The target is a Coenzyme Q-binding protein COQ10 START domain-containing protein from Dermatophilaceae: MAVTLIRIVGARPPAVWAAVCDFAAHAHAMPRTTIWCDAGAPGVDWRFVARRRVGPLRVDDTMRITYWSPLGEGDEPESGHFELVREGPQLAGWAQIAVEPGPTRSSTRLTWREEVTSARLPLLTRPRVLRRAADVATARFFDHAIDHFSAAARSIEAGR

The starting binder is a nanobody, numbered sequentially along its chain rather than by an antibody scheme: DVQLVESGGGSVQAGGSLRLSCAASGRTSDIFRVAWFRQAPGKEREFVVAINWLSGYTSYADSVKGRFTISVDNAKDTVYLQMNSLKPEDTAVYYCAAYLLARGRTKAEYYWGLGTQVTVSS

The site is mostly strands, plus an acidic loop carrying Asp75, Glu76 and Glu78. Those target strands offer rings (Tyr67, His81, Trp94), more acids (Asp45, Glu83, Glu100, Glu115) and arginines (Arg64, Arg109, Arg113). Every structure and binding effect here is computed, not measured. Each variant edits the current lead, initially the starting nanobody.

What's the likely effect of Ser59Ala, in CDR2?

Result: likely a loss in binding. Ser59 hydrogen-bonds to the target's Glu76, and alanine lacks the hydroxyl to do so. The variant cannot be placed reliably on the target, which suggests that this small polar group helps seat the binder.

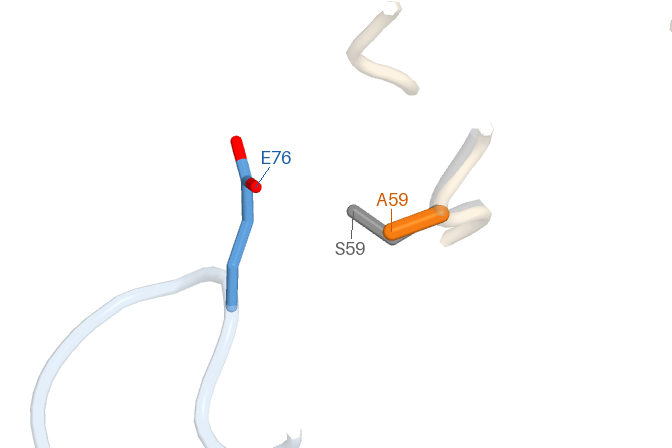
Ser59Ala beside target Glu76, with the old side chain gray, the new one orange and the target blue. Only one of the repeated predictions is pictured each time, with dashes for its possible hydrogen bonds; the description keeps to bonds found in a majority of the models.

Is Tyr57Asp, also in CDR2, likely to harm binding?

Result: yes, likely harmful. Tyr57 rests against target Glu100 and Pro101 and hydrogen-bonds to Glu78. With aspartate, no dependable pose emerges, plausibly because the ring is gone and a negative charge faces acidic neighbours.

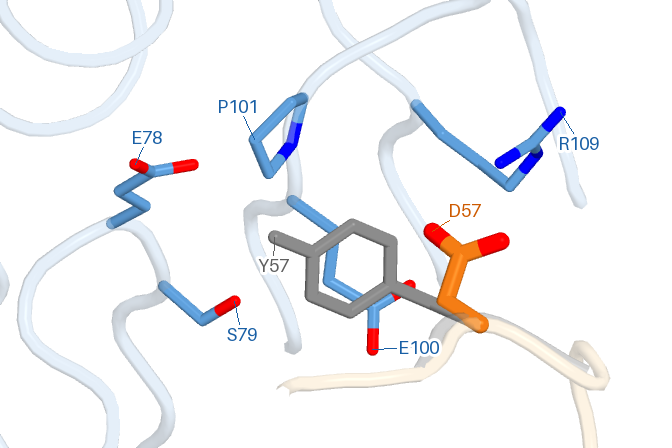
Tyr57Asp, overlaid on the earlier pose, near target Glu78, Glu100 and Pro101.

Would you keep or drop a variant combining Phe32Asn with Tyr57His?

Result: drop it; predicted binding suffers. Phe32, in CDR1, lies against target His81 and Gln96. Both edits shrink an aromatic contact surface, but the new pose is uncertain and neither can be blamed alone.

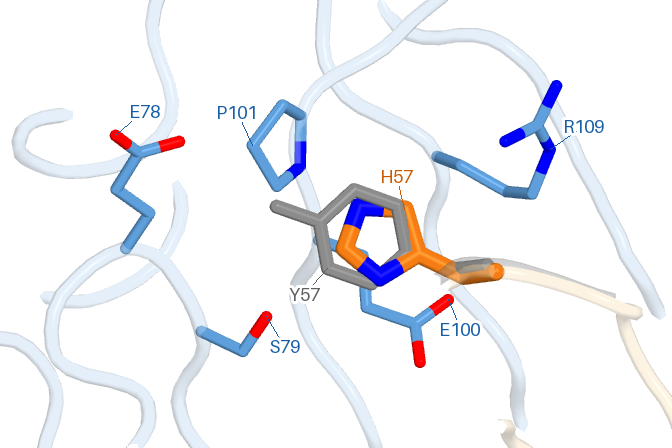
Tyr57His, overlaid on the earlier pose, near target Glu78, Glu100 and Pro101.

Would Tyr57His with Leu101Tyr be predicted to bind more weakly than the current lead, or more strongly?

Result: more weakly, most likely. Leu101, in CDR3, nestles against target Glu83, Trp94 and Gln96, where tyrosine may be too bulky. Again there is no trustworthy pose, and the loss of Tyr57 could equally be responsible.

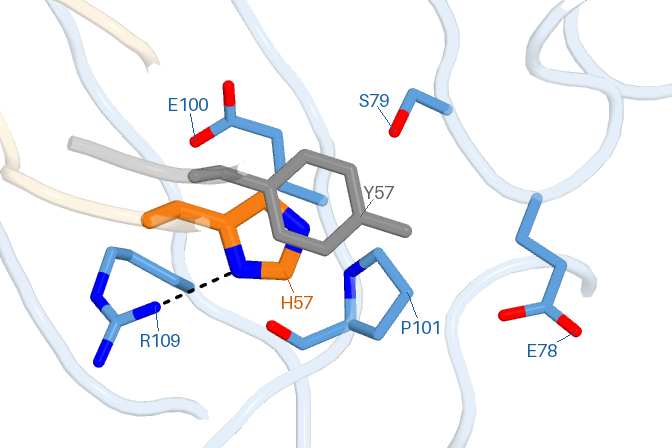
Tyr57His with target Glu78, Glu100 and Pro101.

Would one expect Lys107Gly, in CDR3, to bind less well than the current lead?

Result: no, better binding is expected, and this becomes the current lead. Lys107 has no stable partner, whereas glycine makes a backbone-to-backbone hydrogen bond with target Thr66. Removing the side chain probably lets the loop settle closer. The binder's Thr106 also gains a hydrogen bond to target Arg64, and Leu101 replaces Leu54 against target Arg113.

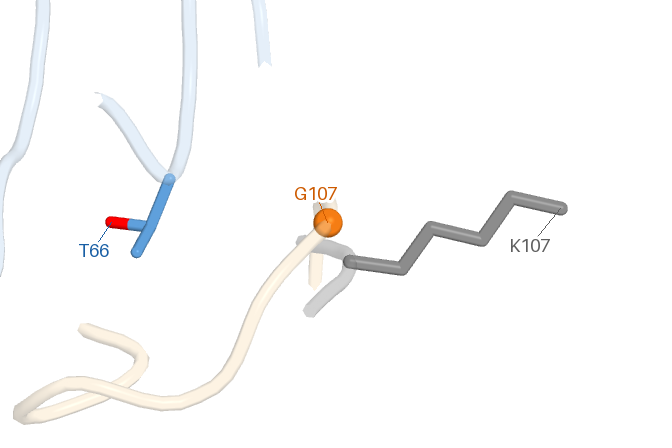
Lys107Gly beside target Thr66.

What's the likely effect of Phe32Trp?

Result: likely a gain in binding, so the edit carries forward. Both rings sit against target His81. The larger indole may cover that surface better, though no new partner explains the gain.

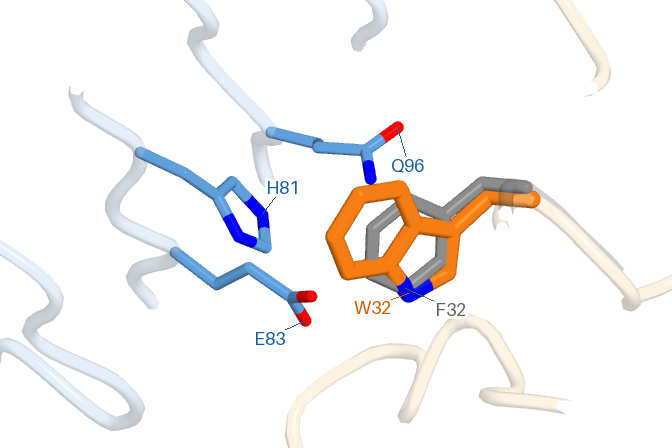
Phe32Trp with target His81, Glu83 and Gln96.

Is pairing Arg33Lys in CDR1 with Leu54Ile in CDR2 likely to be harmful?

Result: no, likely beneficial, and both join the current lead. Lysine preserves the salt bridge to target Glu76. Leu54 only grazes target Ile6 and Thr111, while isoleucine leans on Arg113. Elsewhere, the binder's Ser59 regains its hydrogen bond to target Glu76, and its Arg103 no longer crowds the like-charged target Arg113. The credit cannot be divided between the edits.

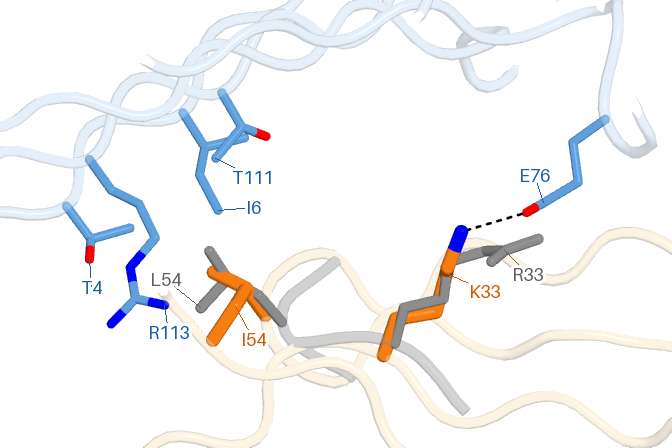
Leu54Ile and Arg33Lys with target Ile6, Glu76, Thr111 and Arg113.

Would you keep or drop Ala108Ser, in CDR3?

Result: either way; predicted binding hardly shifts. Both small side chains fit against target Tyr67, and the hydroxyl finds no new partner. The current lead retains alanine.

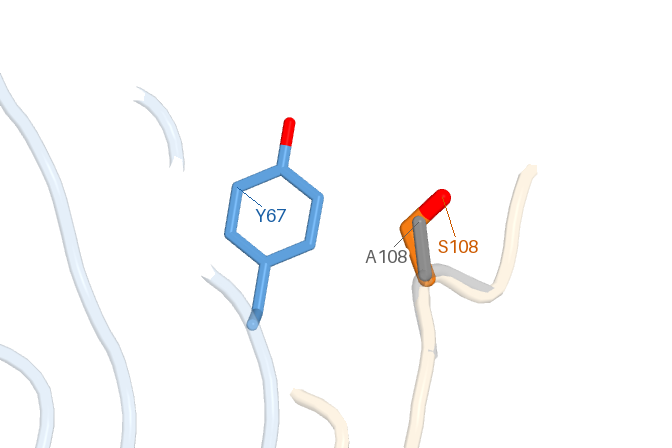
Ala108Ser beside target Tyr67.

Would Arg103Lys with Thr106Lys, both in CDR3, make predicted binding weaker or stronger?

Result: weaker, most likely. Lys103 still contacts target Trp94 but loses arginine's salt bridge to Glu115. Lys106 trades the hydrogen bond to target Arg64 for a salt bridge to Asp45. The new charge pair apparently does not repay what is lost.

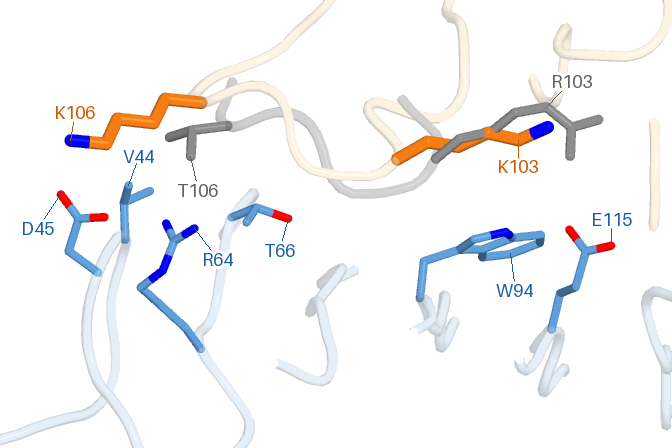
Arg103Lys and Thr106Lys with target Asp45, Arg64, Trp94 and Glu115.

Would one expect Lys33Arg with Gly107Arg to bind less well than the current lead?

Result: yes, weaker binding is expected. Position 33 bridges to target Glu76 either way. Arg107, however, merely brushes target Thr66, without glycine's backbone bond. The hydrogen bonds from Thr106 to target Arg64 and from Ser59 to target Glu76 also disappear, so both edits may contribute.

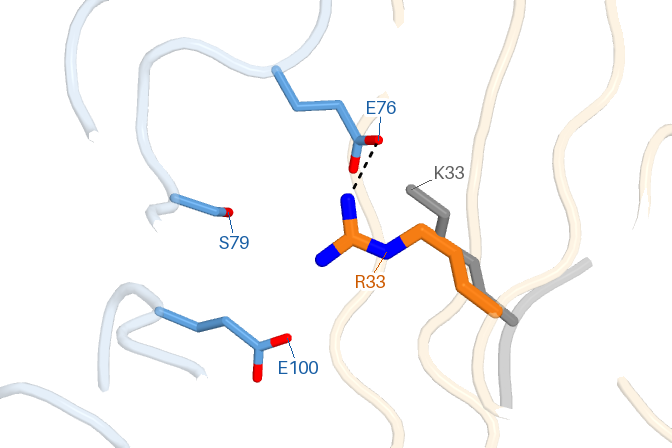
Lys33Arg with target Glu76, Ser79 and Glu100.

What's the likely effect of Thr106Arg with Gly107Ser?

Result: likely a loss in binding. Arg106 forms a salt bridge with target Asp45, but puts positive charge beside Arg64, threonine's former partner. Even a small serine at 107 lacks the backbone bond to target Thr66, hinting that the loop needs glycine's flexibility. The binder's Arg103 also slips off target Trp94.

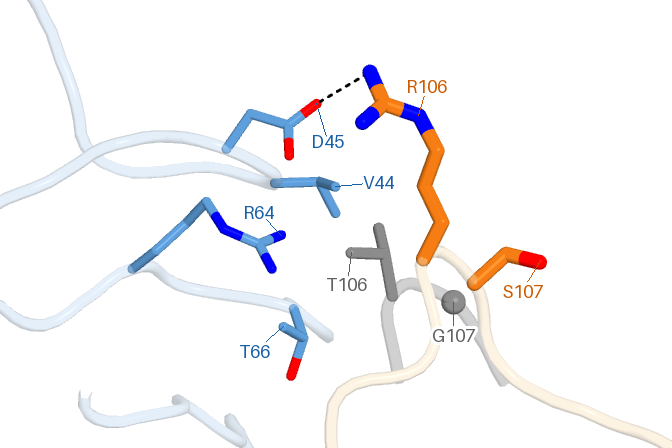
Thr106Arg and Gly107Ser with target Asp45, Arg64 and Thr66.

Is Asn52Lys in CDR2, together with Gly104Met in CDR3, likely to hurt binding?

Result: yes, likely harmful. Lys52 replaces a hydrogen bond to target Glu100 with salt bridges to both Glu76 and Glu100, while position 104 stays in only glancing contact. The cost may lie elsewhere: Ile54 leaves target Arg113, and Arg103 loses its bridge to target Glu115.

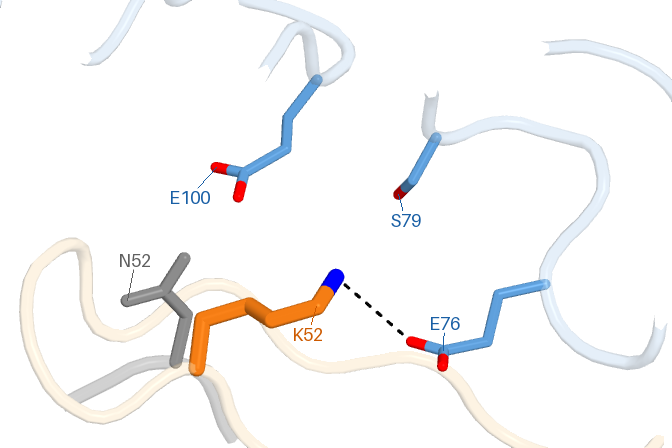
Asn52Lys with target Glu76, Ser79 and Glu100.

Would you keep or drop Trp32Gln with Arg105Ile?

Result: drop it; predicted binding suffers badly, and no reliable pose remains. Glutamine removes the ring lying against target His81 and Gln96. Arg105, in CDR3, only skims target Thr66, but its replacement could matter too.

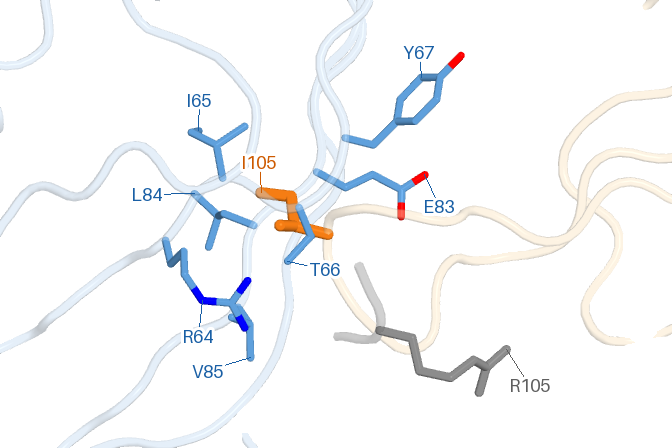
Arg105Ile, overlaid on the earlier pose, near target Thr66, Tyr67 and Glu83.

Would Ser55Asn with Arg105Leu make predicted binding weaker or stronger?

Result: much weaker, most likely. In CDR2, Asn55 keeps serine's hydrogen bond to target Glu100, adds another to Thr111 and rests on Arg109. Leu105, like arginine, scarcely meets target Thr66, and Ser59 loses its hydrogen bond to target Glu76. These contacts do not explain so large a drop. Both this variant and the previous one make position 105 hydrophobic, so arginine may support the loop's shape or charge.

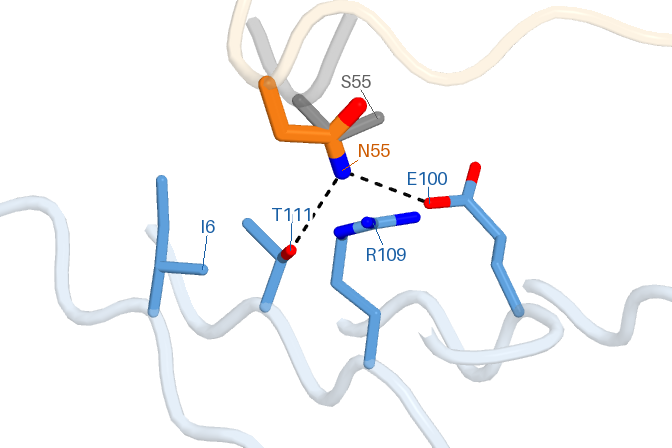
Ser55Asn with target Glu100, Arg109 and Thr111.

Would one expect Trp53Leu in CDR2, with Ala102Gln in CDR3, to bind less well than the current lead?

Result: no, better binding is expected, and both edits stay. Neither residue at 53 holds a lasting target contact. Ala102 has only slight contact with target Glu83 in the current lead, whereas Gln102 makes a backbone hydrogen bond to it. The binder's Asn52 also settles against target Glu100. Better loop positioning is a plausible cause, and either edit could supply it.

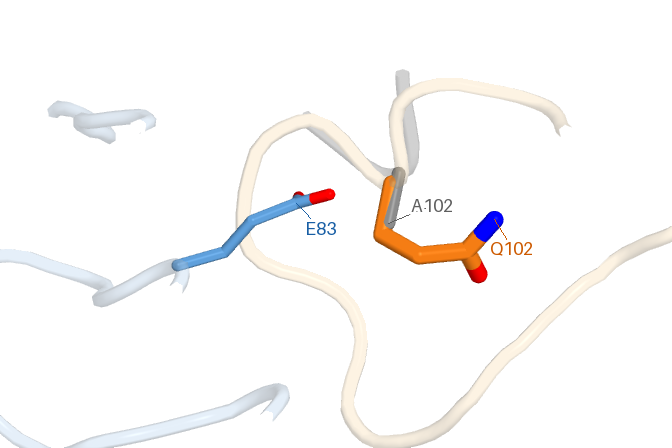
Ala102Gln beside target Glu83.

That variant is the overall best, predicted to bind far better than the start and with a confidently modelled interface. It carries Phe32Trp, Arg33Lys, Trp53Leu, Leu54Ile, Ala102Gln and Lys107Gly: DVQLVESGGGSVQAGGSLRLSCAASGRTSDIWKVAWFRQAPGKEREFVVAINLISGYTSYADSVKGRFTISVDNAKDTVYLQMNSLKPEDTAVYYCAAYLLQRGRTGAEYYWGLGTQVTVSS

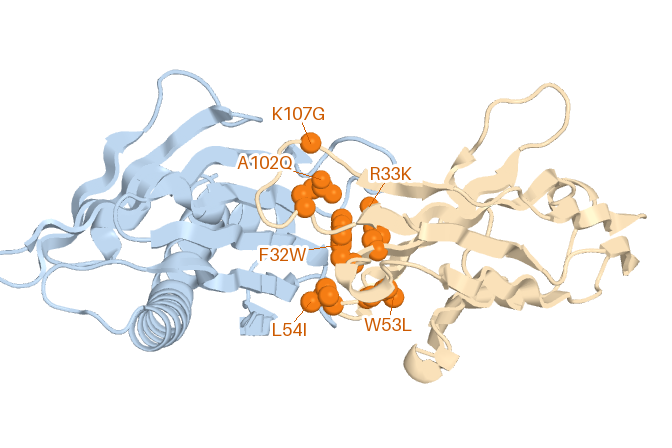
The final complex, with the target pale blue, the binder pale orange and side chains that differ from the start as orange spheres.

So what does this target want? The predictions favor a large aromatic at binder position 32, against target His81 and Gln96, and glycine at 107 for backbone pairing with target Thr66. Single edits support both. Around target Glu76 they favor Lys33's charge, Ser59's hydroxyl and the ring of framework Phe47. Around target Glu100, they favor small hydrogen bonders at 52 and 55, with tyrosine at 57.

Along the strands, the favored binder sets Ile54 against target Arg113, Leu101 against target Trp94, and Gln102 at target Glu83. Arg103 bridges to target Glu115, Thr106 bonds to target Arg64, and alanine or serine at 108 suits target Tyr67. Much of this evidence comes from paired edits, as do the cautions against hydrophobic residues at 105 and long positive side chains at 52 or 106. Although the site is rich in acids, the predictions favor preserving existing contacts over adding salt bridges at their expense.